One lysine stands out on the target, a DUF1488 family protein from Noviherbaspirillum: it sits on a helix, close to hydrophobic surface, and the starting nanobody surrounds it with acidic and polar side chains. All structures and binding effects here are computed, not measured.

The target sequence is MDNSTPTRRTPDGVIFSINIDAQERECLISREALNTLSQLKNIDSSDADSLELFKAFETFIRPVAHSLLGGRVLQTPLQLTPQNMNDAYRSR

The starting nanobody is DVQLVESGGGLVQPGGSLRLSCAASGDIVSILDMGWYRQAPGKQRELVATIFLSGAIYYADSVKGRFTISRDNAKNTVYLQMNSLRPEDTAVYYCNADVLTIGGGLIEYWGQGTLVTVSS

Numbering runs sequentially along each chain, with no antibody scheme. That lysine is the target's K41. Mutations are always in the binder, and each variant is compared with the parent, the best design so far.

Would D33→V/T50→S/E108→G be a step backward for this binder? D33 in CDR1 forms a salt bridge with target K41, T50 in CDR2 rests on target I43, and E108 in CDR3 pairs with target R92. Yes, predicted binding worsens sharply. No reliable pose emerges. Removing two acids opposite positive charges may be costly, but the mutations cannot be judged separately.

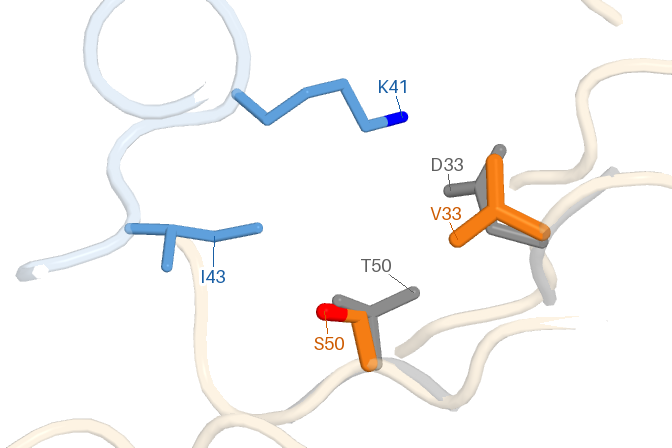
T50→S and D33→V near target K41 and I43, overlaid on the parent's pose, with old side chains gray, new ones orange and target residues blue. These views use one predicted model apiece and draw its polar contacts as dashes; a bond that most other predictions lack is treated as absent in the text.

What does D33→Y/S54→T/L106→N do to binding? D33 pairs with target K41, S54 in CDR2 grazes target K55 and A56, and L106 in CDR3 lies against target F60. It greatly weakens predicted binding. The complex becomes uncertain, perhaps because a polar amide suits the phenylalanine poorly, though either companion mutation could be responsible.

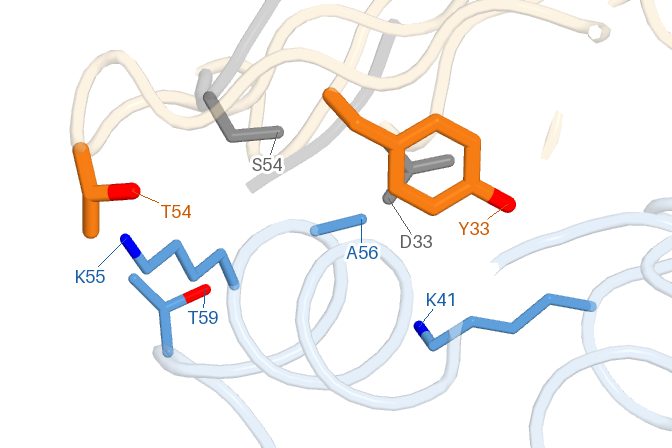
D33→Y and S54→T with target K41, K55, A56 and T59.

How would binding shift if the binder took on F52→Y/Y58→K/L106→W? In CDR2, F52 nestles against target I43, A56 and F57, and Y58 also covers I43; L106 meets target F60. It would likely weaken a great deal. The variant has no dependable placement. A hydroxyl, a charge and extra bulk all arrive at hydrophobic contacts, and any might interfere.

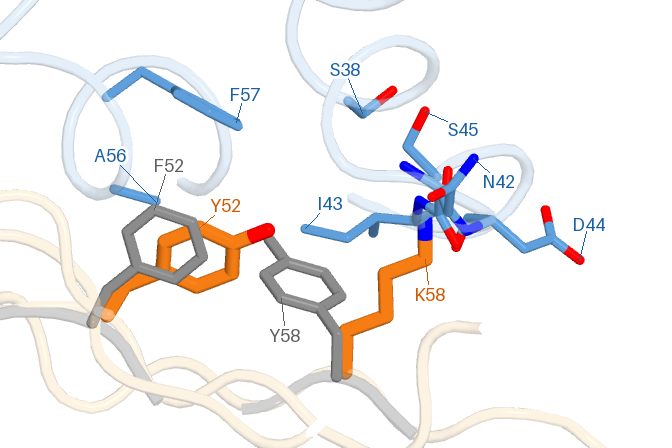
F52→Y and Y58→K around target I43, A56 and F57, overlaid on the parent's pose.

Would A56→I set the binder back? Its A56, in CDR2, only brushes target E52 and the target's own A56. No, it is a predicted step forward. The isoleucine packs against target K55 and A56, probably filling space that a methyl group leaves empty. Elsewhere, binder D1 and I107 engage target R92 and E108 hydrogen-bonds to target Y89, while T50 leaves target I43 and D98 loses its bridge to R92. Binder D61 also escapes the like charge of target D44. This variant becomes the parent.

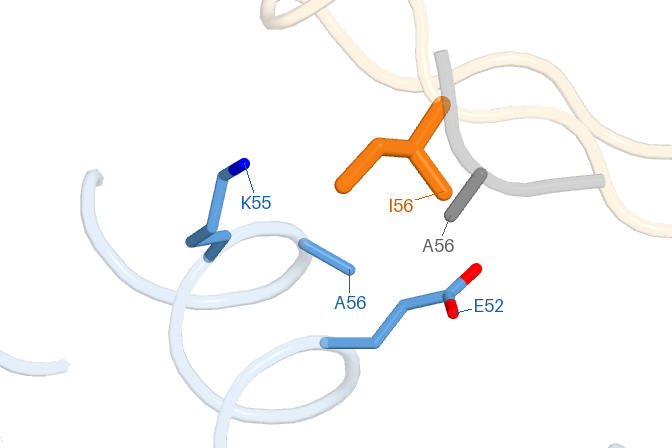
Binder A56→I beside target E52, K55 and A56.

What does F52→Y/G105→R/Y109→H do to binding? F52 occupies the target's I43, A56 and F57 patch; in CDR3, G105 skims target A88, and Y109 packs against and hydrogen-bonds to target R92. Predicted binding falls steeply. With no credible pose, the cause stays open, although tyrosine at 52 again appears in a weakened variant.

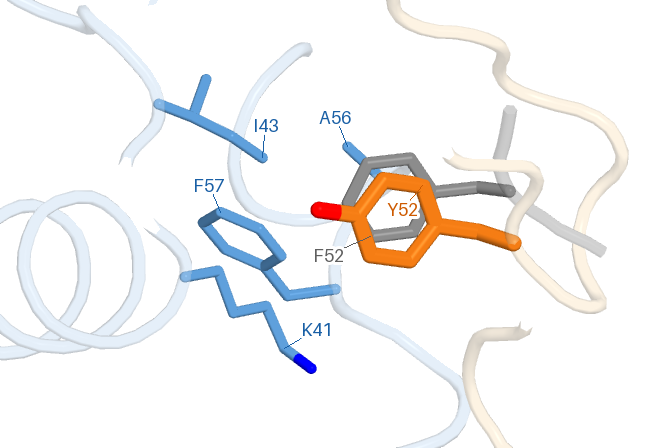
F52→Y with target K41, I43, A56 and F57.

How would binding shift with L53→I? The binder's L53, in CDR2, leans on target T59. It would probably not shift. Isoleucine makes only glancing contact with T59, suggesting that this packing contributes little. The parent stays.

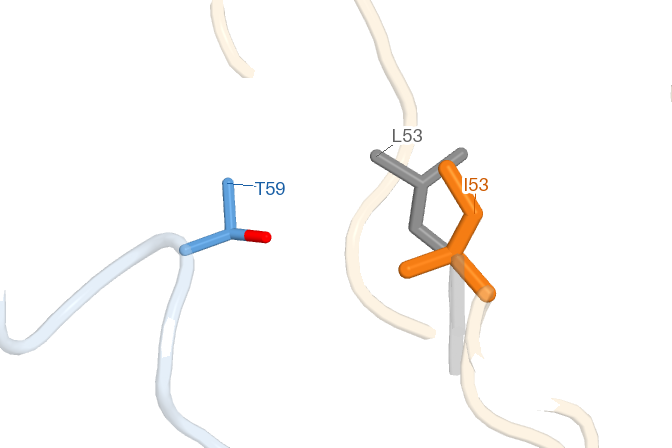
Binder L53→I next to target T59.

Would I107→L be a step backward? I107 in CDR3 lies along target R92, in a loop just past a short strand. Yes, modelled binding worsens. The pose is no longer trustworthy. The two side chains are the same size, so shape is the likely issue: isoleucine branches nearer the backbone, which tends to favor an extended chain.

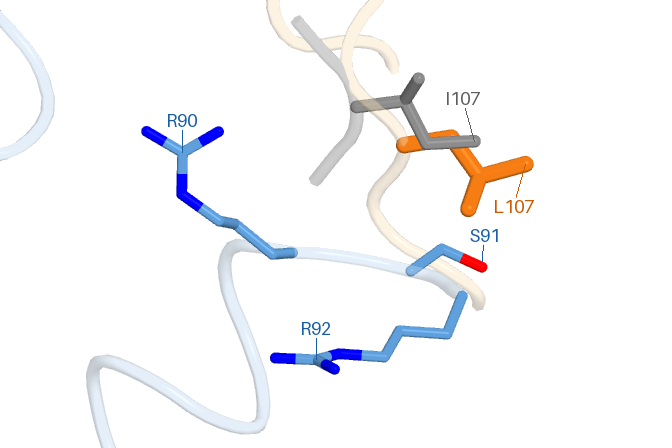
I107→L alongside target R90, S91 and R92.

What does F52→I do to binding? The binder's ring spans target I43 in a loop and A56 and F57 on a helix. It weakens predicted binding severely. No convincing complex forms. Because this mutation comes alone, we can infer that hydrophobicity is not enough here; reach or flatness probably matters too.

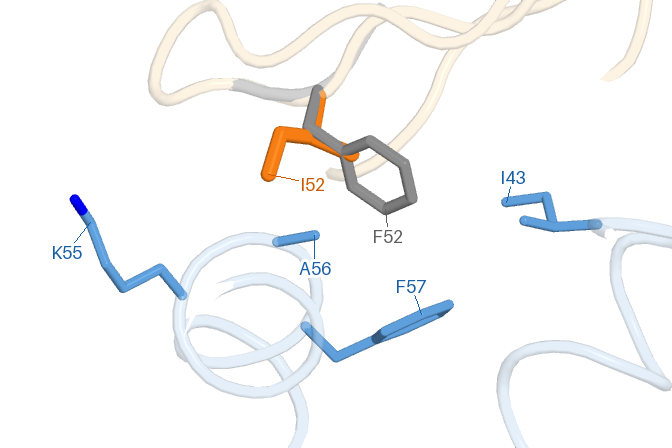
F52→I among target I43, K55, A56 and F57, overlaid on the parent's pose.

How would binding shift if the binder took on F52→L instead? The same contacts with target I43, A56 and F57 are at stake. It would likely be far weaker. Again the binder finds no settled position. Moving the branch point does not help, which strengthens the case for an aromatic ring.

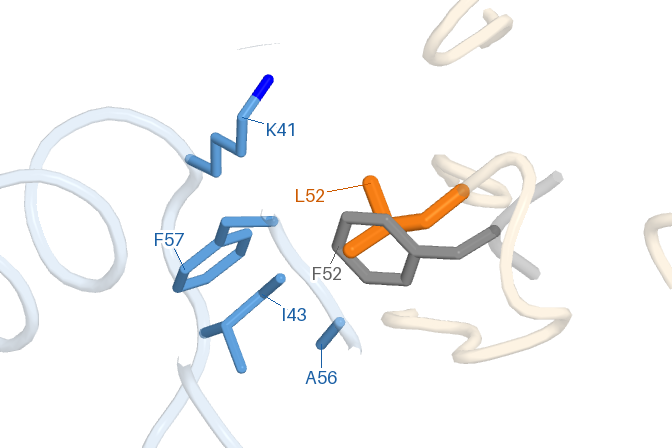
F52→L facing target K41, I43, A56 and F57.

Would L32→A cost the binder ground? In this parent, L32 of CDR1 packs against target F57. Yes, computed binding worsens greatly. The pose is too uncertain to read. Alanine may leave a gap beside the target's ring, or may give the binder's own loop less support.

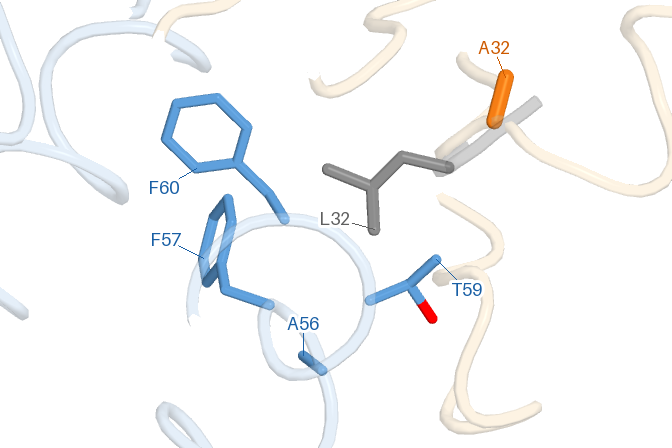
L32→A near target A56, F57, T59 and F60, overlaid on the parent's pose.

What does I28→T/D33→S/G104→P do to binding? Neither I28 in CDR1 nor G104 in CDR3 has a lasting target contact, while D33 bridges to target K41. It strengthens predicted binding greatly. P104 now lies against target P63, V64 and S67, S33 just grazes K41, and T28 still makes no steady contact. Binder Y37 adds a hydrogen bond to K41 and T50 regains target I43, although D61 returns near target D44 and E108 loses a backbone bond to target R92.

Proline may both cover helical surface and stiffen CDR3, but no variant isolates its share. The D33 salt bridge, at least, appears dispensable in this setting. All three mutations pass into the new parent.

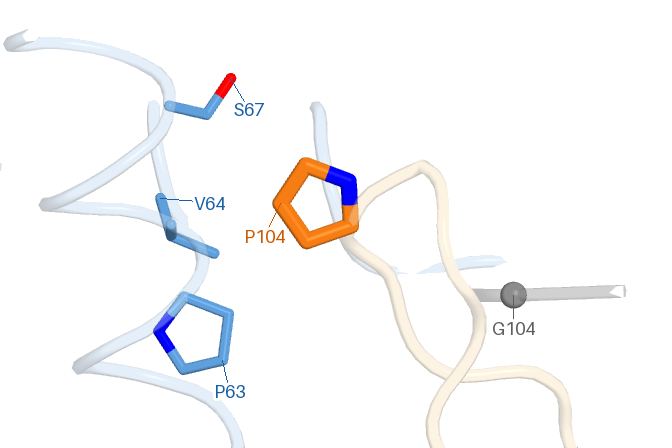
G104→P by target P63, V64 and S67, with the old binder laid onto the new pose.

How would binding shift with Y58→N? The binder's Y58 now packs against target I43 and E52. It would likely weaken a lot. Asparagine still touches I43 but no longer packs on E52, and binder T50 loses I43. A small polar group probably covers this hydrophobic spot less well than a ring.

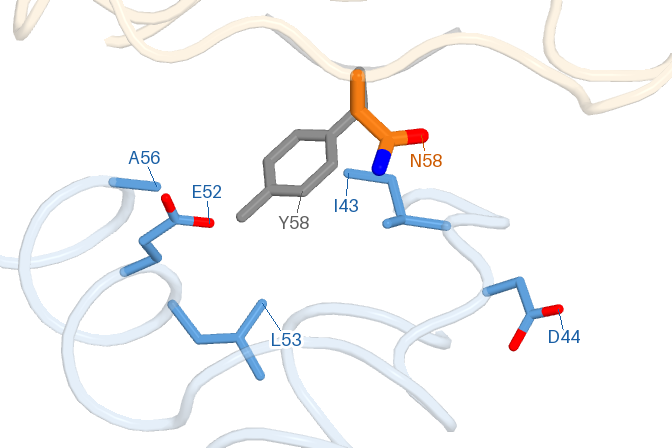
Y58→N with target I43, D44, E52, L53 and A56.

Would F52→V/I56→Y/N96→D be a step backward? F52 holds its hydrophobic patch, I56 rests on target E52, K55 and A56, and N96 in CDR3 hydrogen-bonds to target K41. Yes, a large one in the prediction. No reliable pose remains. Given the results with isoleucine and leucine, valine at 52 could suffice to explain it, so we learn little about the other two mutations.

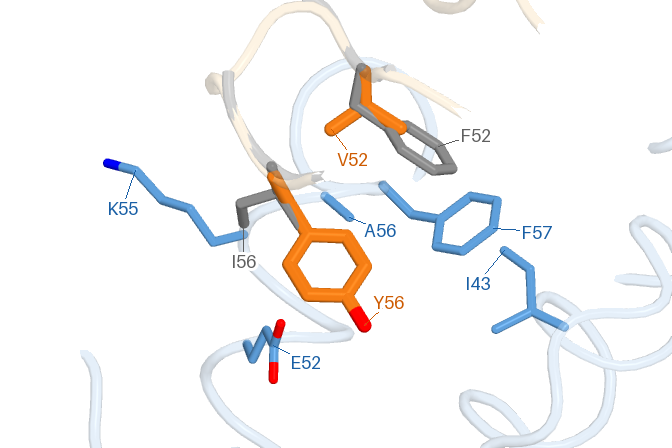
I56→Y and F52→V near target I43, E52, K55, A56 and F57, overlaid on the parent's pose.

What does L100→G do to binding? L100 in CDR3 sits against target T59 and F60. It sharply weakens computed binding. Glycine keeps no steady contact, P104 slips off target P63, and Y37 loses a hydrogen bond to target K41. Binder L32 picks up T59 and F60, apparently without compensating. Lost packing and a more flexible loop are both plausible causes.

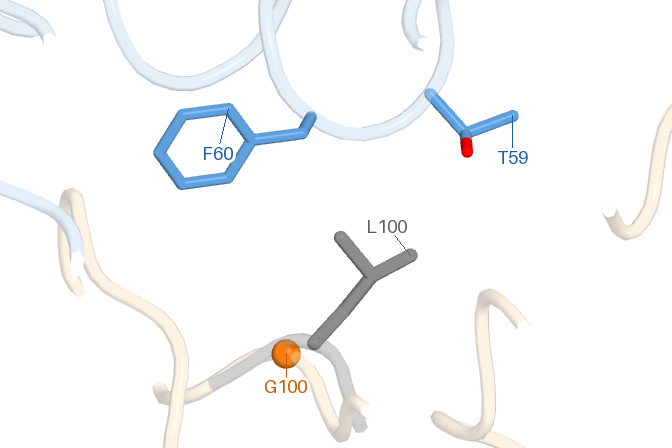
L100→G opposite target T59 and F60.

How would binding shift if the binder took on Y58→F? The tyrosine covers target I43 and E52, and the mutation removes only its hydroxyl. It would probably stay about level. Phenylalanine packs on target I43 and L53, while binder E108 loses hydrogen bonds to target R90 and S91. Set beside the asparagine result, this suggests that the ring matters more than the hydroxyl. The parent keeps tyrosine.

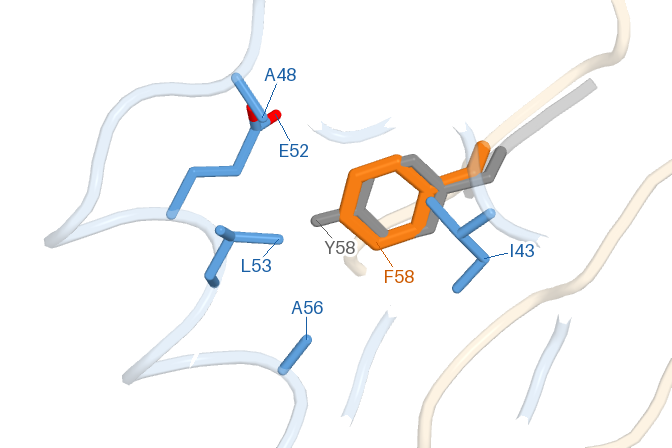
Y58→F among target I43, A48, E52, L53 and A56.

Would F52→Y/Y58→M/D98→V be a step backward? Both binder rings lie on target I43, and D98 in CDR3 packs against and forms a salt bridge with target K41. Yes, predicted binding is far worse. The placement becomes doubtful. Losing a ring at 58 or a charge at 98 could contribute, and tyrosine at 52 remains suspect without having been tested alone.

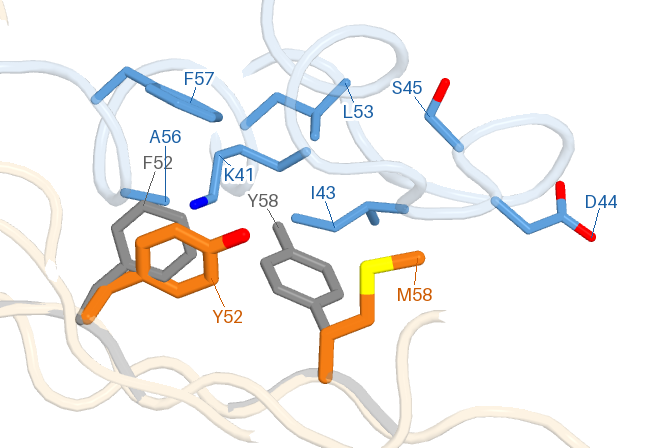
F52→Y and Y58→M around target K41, I43, L53, A56 and F57, overlaid on the parent's pose.

What does L100→I do to binding? The leucine covers target T59 and F60. Nothing notable; predicted binding holds steady. Isoleucine keeps both contacts. Binder L32 gains target F57 and Y58 hydrogen-bonds to target E52, while E108 loses a salt bridge to target K41. Position 100 seems to need hydrophobic bulk more than an exact shape. The parent is unchanged.

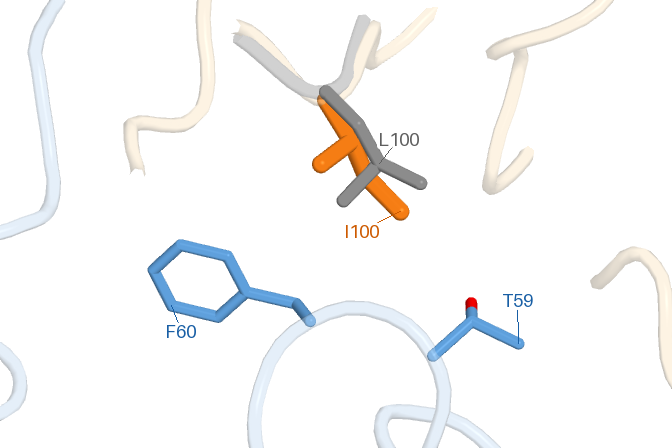
L100→I against target T59 and F60.

How would binding shift with L53→I in this parent? Here the binder's L53 only brushes target T59. It would probably not move. Isoleucine touches T59 just as lightly, consistent with a peripheral position, and the mutation is not kept.

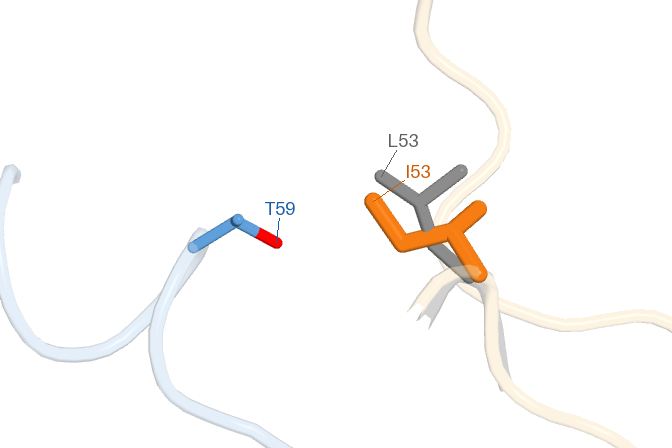
Binder L53→I beside target T59.

The best design overall carries I28→T/D33→S/A56→I/G104→P. It is predicted to bind far better than the start, with moderate confidence in its interface.

Its sequence is DVQLVESGGGLVQPGGSLRLSCAASGDTVSILSMGWYRQAPGKQRELVATIFLSGIIYYADSVKGRFTISRDNAKNTVYLQMNSLRPEDTAVYYCNADVLTIGPGLIEYWGQGTLVTVSS

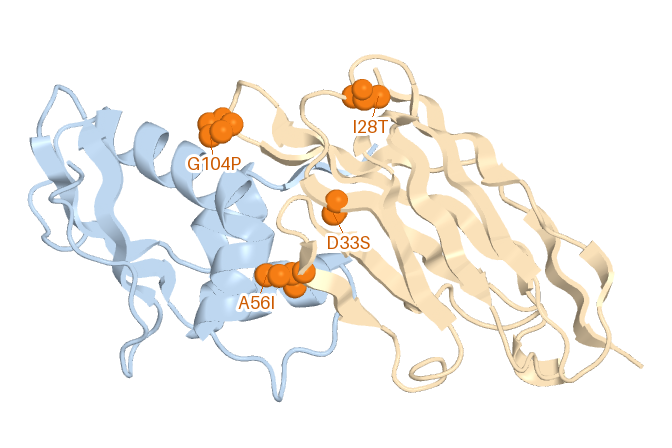
The whole final complex, with the target pale blue, the binder pale orange and side chains that differ from the start as orange spheres.

So what does this target want? The predictions favor hydrophobic cover for its I43 and the neighboring helical surface: on the binder, phenylalanine at 52, an aromatic ring at 58, isoleucine at 56, and leucine or isoleucine at 100. Leucine at 32 and isoleucine at 107 appear worth keeping, and proline at 104 belongs to the most favorable combination.

In the final model, target K41 is met by the binder's polar Y37 and N96 and acidic D98 and E108, while binder residues 106 to 109 run along target 88 to 92 with backbone hydrogen bonds and side-chain packing. None of these polar partners is tested alone. The predictions argue against aliphatic replacements at 52, shrinking 32, 58 or 100, and assuming that leucine and isoleucine are interchangeable: the swap is tolerated at 53 and 100, but not at 107.